The nanobody covers a largely helical surface of a phospholipase D from Betaproteobacteria, where small and aliphatic side chains lie among polar and basic ones, with loops alongside. All structures and binding effects described here are computed, and however plausible, none has been measured.

Target sequence: MRKIVPLFLICALAISPAYARKKSAAQELEGAVTSMLQPGSFKVPATGEIEVAFSPNEGAEKLVIKTIDSARSSIRLMAYSFTSAAVVSALLHAKKRGVDVAMVVDSKGNMDEDRSGKATAALSTLATAGVSVRTISIFAIAHDKTIIVDEATVETGSYNFTSSAATRNSENVIVHWNNPQLAAVYLKHFERNWKQGVDFKKRY

Starting nanobody sequence: QVQLQESGGGLVQAGGSLRLSCAVSGIFFSDVFMYWYRQAPGKQRELVAIIVDDIFQNYADSAKGRFTISRDNTKNTVYLQMDNLKPEDTAVYYCNADTSRGEYWGQGTQVTVSS

Modelled complex:
Amino acid sequence: MRKIVPLFLICALAISPAYARKKSAAQELEGAVTSMLQPGSFKVPATGEIEVAFSPNEGAEKLVIKTIDSARSSIRLMAYSFTSAAVVSALLHAKKRGVDVAMVVDSKGNMDEDRSGKATAALSTLATAGVSVRTISIFAIAHDKTIIVDEATVETGSYNFTSSAATRNSENVIVHWNNPQLAAVYLKHFERNWKQGVDFKKRY
Amino acid sequence: QVQLQESGGGLVQAGGSLRLSCAVSGIFFSDVFMYWYRQAPGKQRELVAIIVDDIFQNYADSAKGRFTISRDNTKNTVYLQMDNLKPEDTAVYYCNADTSRGEYWGQGTQVTVSS
Repeated sequence: MRKIVPLFLICALAISPAYARKKSAAQELEGAVTSMLQPGSFKVPATGEIEVAFSPNEGAEKLVIKTIDSARSSIRLMAYSFTSAAVVSALLHAKKRGVDVAMVVDSKGNMDEDRSGKATAALSTLATAGVSVRTISIFAIAHDKTIIVDEATVETGSYNFTSSAATRNSENVIVHWNNPQLAAVYLKHFERNWKQGVDFKKRY
Repeated sequence: QVQLQESGGGLVQAGGSLRLSCAVSGIFFSDVFMYWYRQAPGKQRELVAIIVDDIFQNYADSAKGRFTISRDNTKNTVYLQMDNLKPEDTAVYYCNADTSRGEYWGQGTQVTVSS
């Protein structure tokens, strides 16, 4: 980011005609503030690169794992069904790298309907490794399937984090690489769910 | 084709030890959960232990402190060391692999602990 003049100091320093050149920095700040004050849809610039993959067996799982493996500082994950060994392994390795990992998953689908014990075992393993895990039950279904990486990258689509999504279902995965403004919008959505979740209690 | 083969079961007196092995073929361990389950007569199959890679392990409460899951990547084998065995540990023990290509089960090995 270029620091031509801090816009916050403009009220003190930039009363001059130099504010005519403030068109991009001041306009971007004003637009962001206005967007926050008027709930609804969000517009963000289309920056960075978009990568897509599909299932069954057409690269969707590999793209999800690639996104997690790219993490260097933070992961924020929202899920409905969460049983995939590959996704759990990738998150554990991210945690071992020192990445700050936090996640919110649907309570009913992962706690009450986990007949094999695999969903609660996966969540327990993540919690033991130091991943911050919450469950949420205030919605009919917490149905997001989204990963935000390093406050800059967003993975989303139809892909539940399950083996069926990888090998049996028709799924789409889209990754918005290096779009921090998009990631900021998704992080606010994550925080809304996180604040209303409850800490996961290990069962294994 | 992925195959799982358990061995090491048998009859042991209470307080004794057994080591179960699960030989795995047709798969790499890089993205695989390995599990031990058991099923006692007339009971539902229950999760006993889980290993992710060779670093992360968890156990059911009934197994903590007595059982240890481990793996040897050079032999493609997962182990369950069972110490201080009790008659309640009598069951068929199954290994399970959960992979991106599907879920696989071994045929099971019988463990019988006499009082």

Residues are numbered sequentially along each chain, not by an antibody scheme, and every edit is in the binder. Initially, the binder's CDR2 lies along target Ser89, Leu92, His93 and Lys96, while CDR1, CDR3 and the framework converge on target Lys118. The starting design is the current lead until a step improves on it.

Step 1 puts serine in place of Phe33 and aspartate in place of Ser100, which does essentially nothing to predicted binding. In CDR1, the ring that rested on target Ala85 and Val88 gives way to a serine that only grazes Ala85. CDR3 position 100 stays at the margin of the interface. Neither edit is kept.

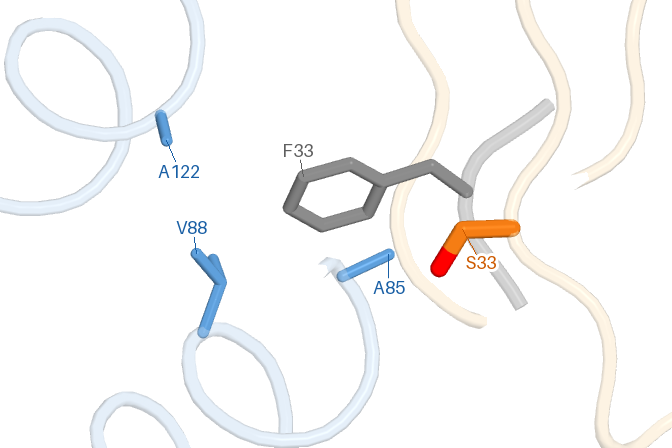
Serine in place of Phe33, with the old side chain gray, the new one orange, and target Ala85, Val88 and Ala122 blue. Here and below, any dashes link polar atoms that lie close in one sampled model; some don't hold up in repeat predictions, and the text doesn't count them.

In step 2, asparagine in place of Ser30 with glutamine in place of Val52 seems highly unfavorable to modelled binding. Ser30 has no stable contact, whereas Val52 in CDR2 sits against target Ser89 and Leu92. The variant cannot be placed reliably. A long polar side chain may suit that spot poorly, though the two edits are not separated.

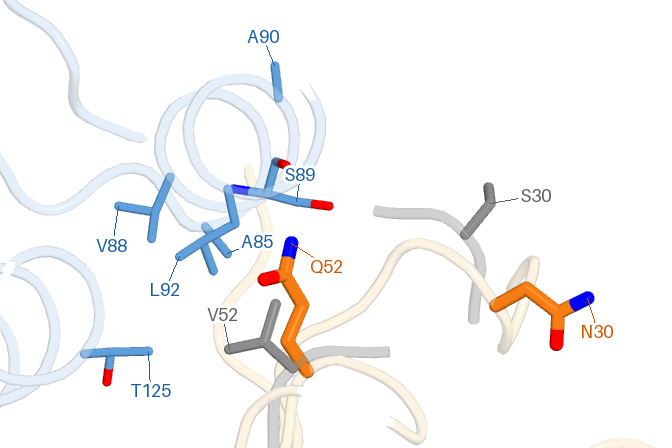
Glutamine in place of Val52 and asparagine in place of Ser30, overlaid on the earlier pose near target Ser89 and Leu92.

Relative to the current lead, threonine in place of Val52 makes the predicted interaction weaker in step 3. No dependable pose emerges. Threonine keeps valine's shape but trades a methyl for a hydroxyl, which suggests that polarity is unwelcome beside target Leu92.

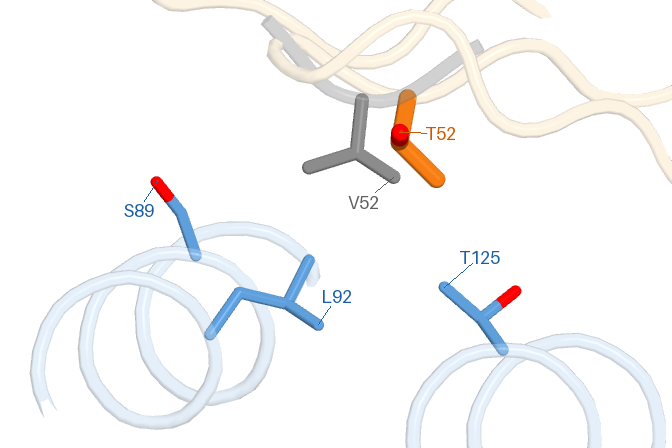
Threonine in place of Val52, with target Ser89, Leu92 and Thr125.

Step 4, glycine in place of Asp53 and aspartate in place of Glu103, reduces computed binding. In the current lead, Asp53 hydrogen-bonds to target Ser89 and His93, and Glu103 forms a salt bridge with target Lys118. Glycine removes one carboxylate and aspartate shortens the reach of the other. With the new pose uncertain, either could be responsible.

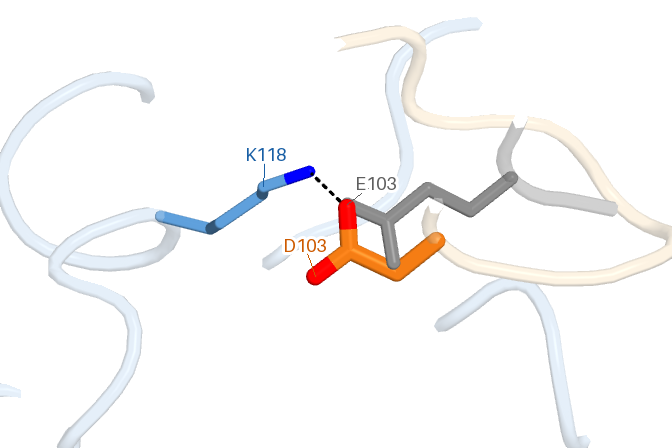
Aspartate in place of Glu103, with target Lys118.

In step 5, glutamate in place of Asp54 with tyrosine in place of Asn58 appears highly favorable to predicted binding. Position 54 has no lasting contact before or after. Asn58, in CDR2, hydrogen-bonds to target Thr125 and touches Tyr204, whereas the tyrosine rests on target Ala121, whose small side chain plausibly lets a ring lie close to the helix. The pose shifts, bringing binder Phe33 onto target Ala86, binder Leu47 onto target Gly117 and binder Phe56 onto target Val88. The contacts point to the tyrosine without isolating it, and both edits enter the current lead.

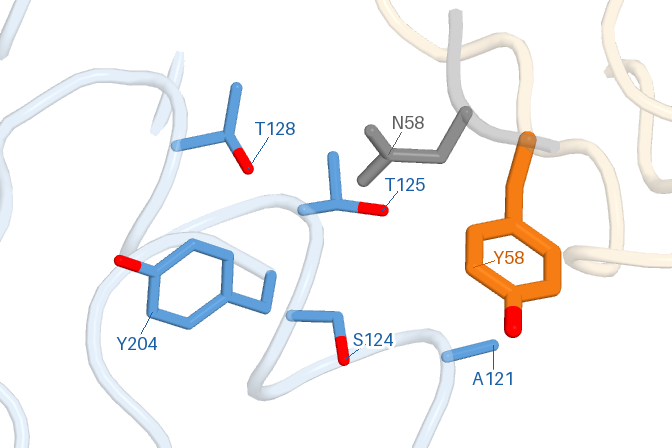
Tyrosine in place of Asn58, with target Ala121, Thr125 and Tyr204.

Leucine in place of Tyr58, in step 6, makes the modelled interaction much weaker than the current lead's. Leucine meets target Ser124, Thr125, Thr128 and Tyr204 instead of Ala121, and the binder moves, giving up its recent contacts with target Ala86 and Val88. Hydrophobicity alone apparently cannot substitute for the ring.

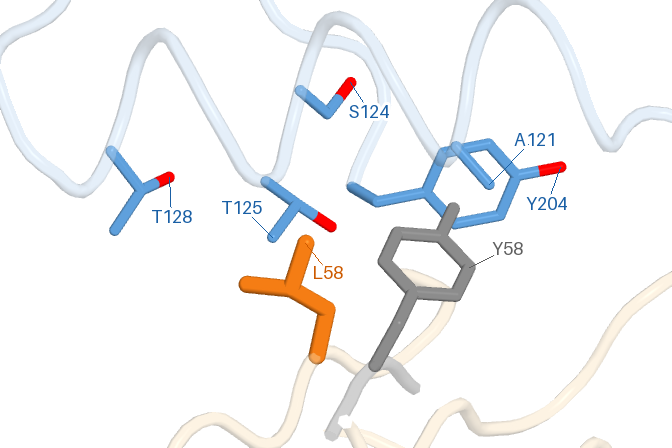
Leucine in place of Tyr58, with target Ala121, Ser124, Thr125, Thr128 and Tyr204.

Step 7 puts alanine in place of Phe33 and aspartate in place of Tyr58, sharply reducing predicted binding. The rings that covered target Ala85, Ala86 and Ala121 are both gone, and the binder has no well-defined placement. A charge beside target Ala121 may be costly, but its share of the loss is unknown.

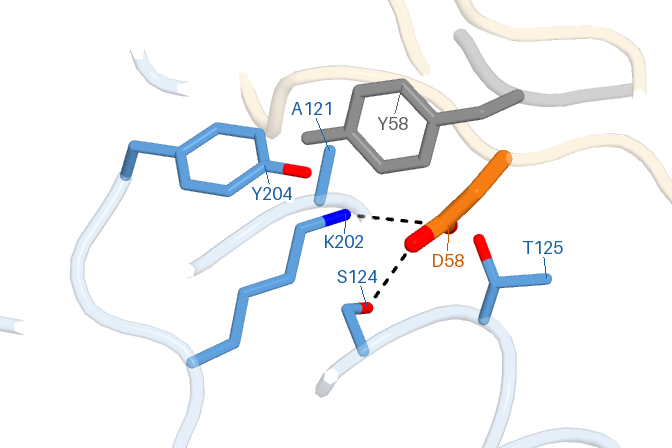
Aspartate in place of Tyr58, with target Ala121, Lys202 and Tyr204.

In step 8, alanine in place of Tyr58 with tyrosine in place of Asp98 looks very unfavorable to computed binding. Asp98, in CDR3, pairs with target Lys118 and touches Ser163, and a neutral tyrosine cannot keep that salt bridge. The ring on target Ala121 disappears too, and there is no trustworthy pose to help divide the effect.

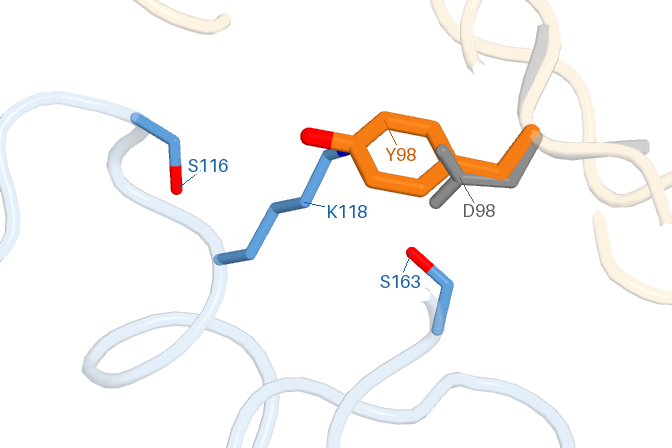
Tyrosine in place of Asp98, overlaid on the earlier pose with target Ser116, Lys118 and Ser163.

On its own, alanine in place of Tyr58 makes the predicted interaction much weaker in step 9. The alanine touches target Tyr204 rather than Ala121, and binder Phe56 slips from target Val88 to Ala129. This isolates the value of Tyr58. It also leaves the role of Asp98 open, since the alanine suffices for a large loss.

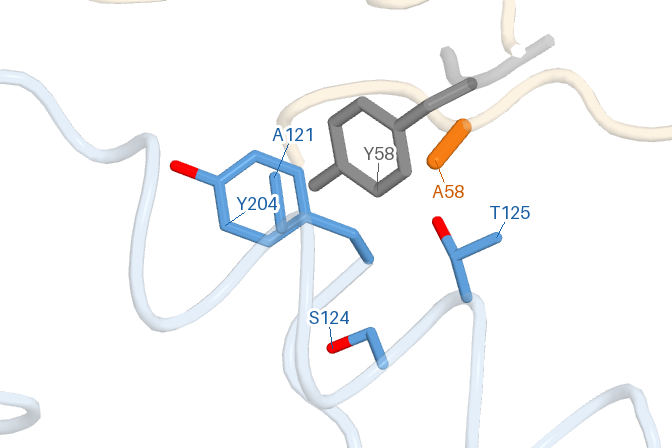
Alanine in place of Tyr58, with target Ala121 and Tyr204.

Step 10, serine in place of Val52, greatly reduces modelled binding. Valine now only brushes target Ala85 and Ser89, and serine still brushes Ser89, so the contacts do not explain so large a drop. The result does agree with the earlier polar replacements here.

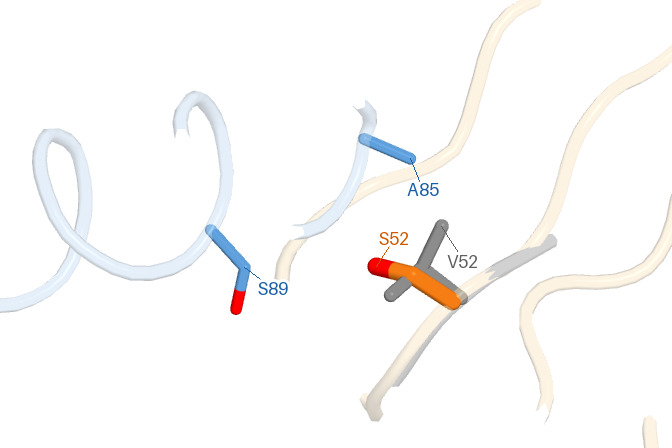
Serine in place of Val52, with target Ala85 and Ser89.

In step 11, serine in place of Tyr58 with aspartate in place of Glu103 seems unfavorable to predicted binding. The shorter acid keeps the salt bridge to target Lys118. The serine touches target Thr125 and hydrogen-bonds to the backbone of Tyr204, while a shift in pose takes binder Phe56 off target Val88 and Thr125. The new bond may only partly repay the loss of the ring.

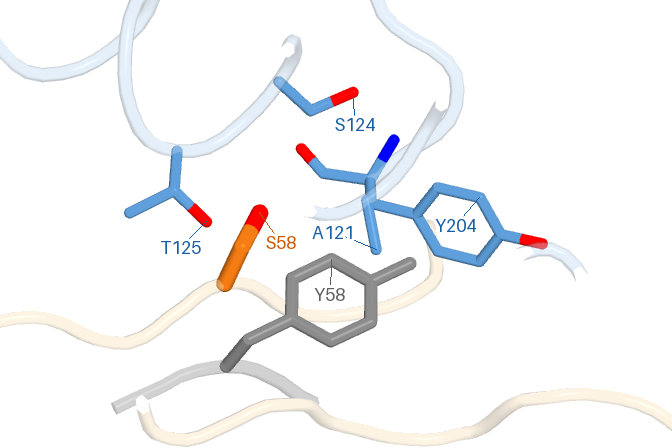
Serine in place of Tyr58, with target Ala121, Thr125 and Tyr204.

Relative to the current lead, leucine in place of Phe33 makes the computed interaction far weaker in step 12. The phenyl ring lies over target Ala85 and Ala86, and the variant yields no reliable pose. A branched side chain may fit there less well than a flat one. Loss of the ring is an incomplete explanation, because serine is tolerated in step 1.

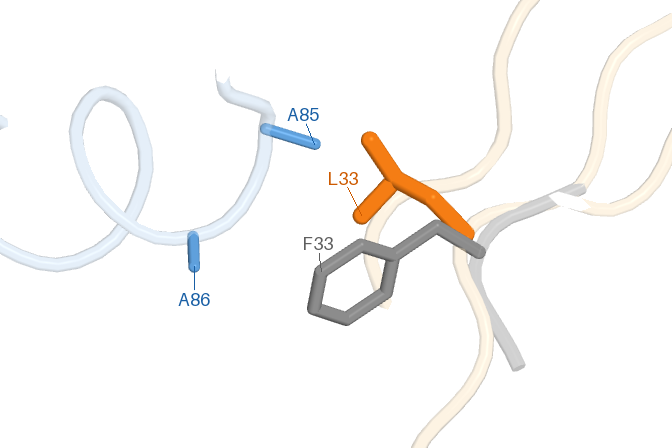
Leucine in place of Phe33, overlaid on the earlier pose with target Ala85 and Ala86.

Step 13 puts alanine in place of Phe33 and asparagine in place of Tyr58, and predicted binding falls steeply. The binder's position is unresolved. Returning to asparagine removes the ring from target Ala121, which could account for the loss whatever the alanine does.

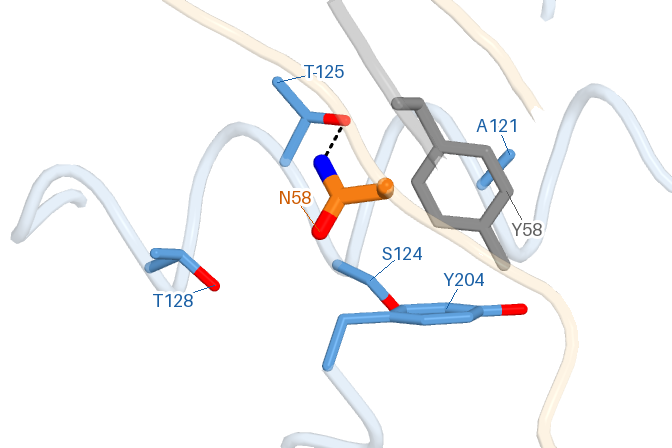
Asparagine in place of Tyr58, with target Ala121, Thr125 and Tyr204.

In step 14, lysine in place of Asp31 with aspartate in place of Thr99 appears strongly unfavorable to modelled binding. Asp31 in CDR1 has no persistent partner, and Thr99 in CDR3 just reaches target Thr167. These sparse contacts offer no explanation, and the variant cannot be positioned with confidence.

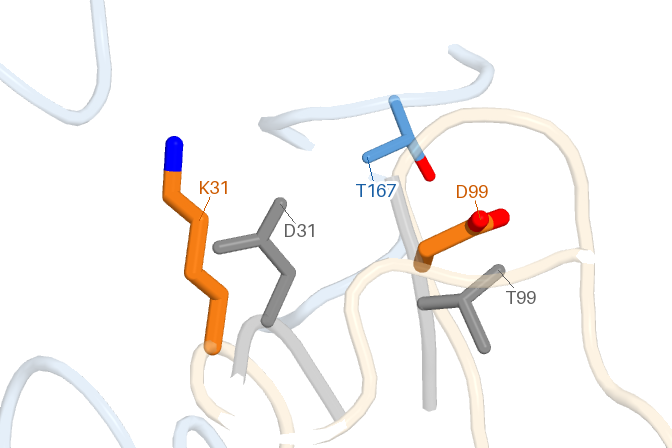
Lysine in place of Asp31 and aspartate in place of Thr99, overlaid on the earlier pose with target Thr167.

Tyrosine in place of Phe56, in step 15, makes the predicted interaction much stronger. Either CDR2 ring nestles among target Ala85, Val88, Ser89, Leu92 and Thr125, and neighboring binder Ile55 now also rests on target Lys96. The hydroxyl may suit the site's partly polar rim or adjust how the loop sits, although no new hydrogen bond appears. The variant becomes the current lead.

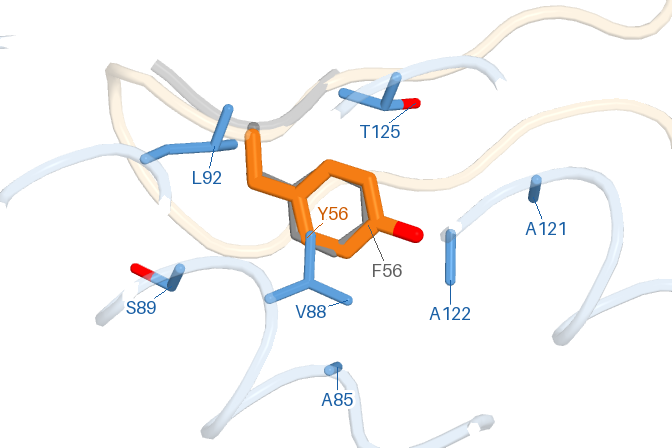
Tyrosine in place of Phe56, with target Ala85, Val88, Ser89, Leu92 and Thr125.

Step 16, tyrosine in place of Phe33 and phenylalanine in place of Tyr58, leaves computed binding essentially unchanged. Tyr33 still covers target Ala85 and Ala86, while Phe58 keeps target Ala121 and adds Tyr204. Unless the edits offset each other, the ring at position 58 matters more than its hydroxyl. Neither is carried forward.

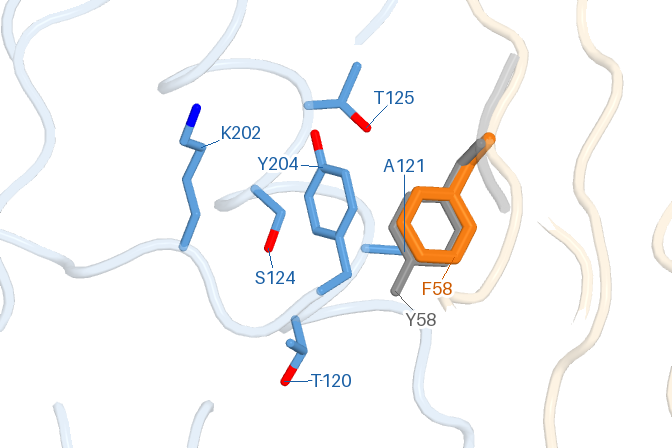
Phenylalanine in place of Tyr58, with target Ala121 and Tyr204.

In step 17, alanine in place of Phe33 with leucine in place of Ile55 seems favorable to predicted binding. The alanine only skims target Ala85, and the leucine keeps isoleucine's contacts with target Leu92, His93 and Lys96. Binder Asp53 regains its hydrogen bond to target His93, while binder Tyr56 loses contact with target Ser89. CDR2 may settle better against the helix, but neither edit can take the credit alone. Both are kept.

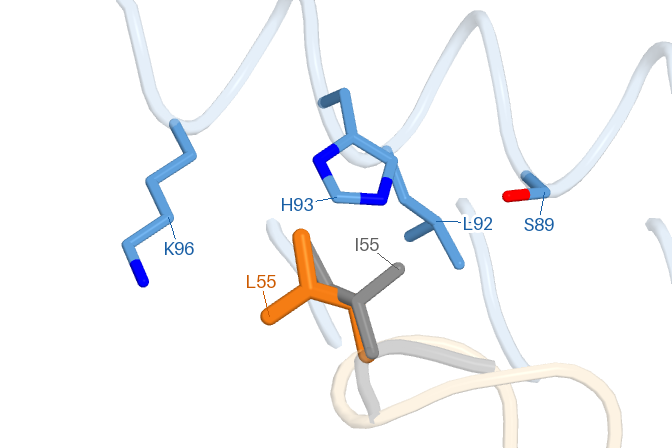
Leucine in place of Ile55, with target Leu92, His93 and Lys96.

This variant is the best design overall, with a confidently modelled interface and far better predicted binding than the start. It differs from the starting nanobody by Ala33, Glu54, Leu55, Tyr56 and Tyr58.

Final sequence: QVQLQESGGGLVQAGGSLRLSCAVSGIFFSDVAMYWYRQAPGKQRELVAIIVDELYQYYADSAKGRFTISRDNTKNTVYLQMDNLKPEDTAVYYCNADTSRGEYWGQGTQVTVSS

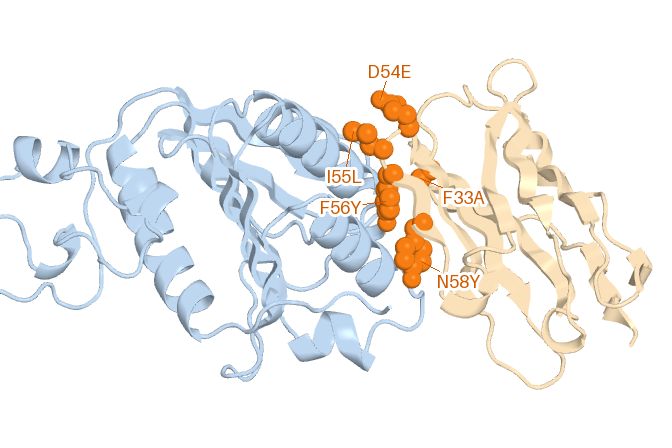
The final complex, with the target pale blue, the binder pale orange and the side chains that differ from the start as orange spheres.

Against this target, the predictions favor a binder anchored by two CDR2 rings: tyrosine at position 56, among target Ala85, Val88, Leu92 and Thr125, and tyrosine or perhaps phenylalanine at 58, on target Ala121. Beside them belong valine at 52, an aspartate at 53 that bonds to target Ser89 and His93, and an aliphatic residue such as leucine at 55. The favored design also surrounds target Lys118 with binder Tyr35, Asp98 and Glu103, the last also pairing with target Arg168. Framework Tyr37 and Leu47 meet the target loop at Ser116 and Gly117. These CDR1, CDR3 and framework contacts, like Asp53, are not tested individually. Binder position 33 can be aromatic or small, at least alongside the accompanying edits. The predictions argue against leucine at 33, polar side chains at 52, non-aromatic ones at 58, and lysine at 31 combined with aspartate at 99.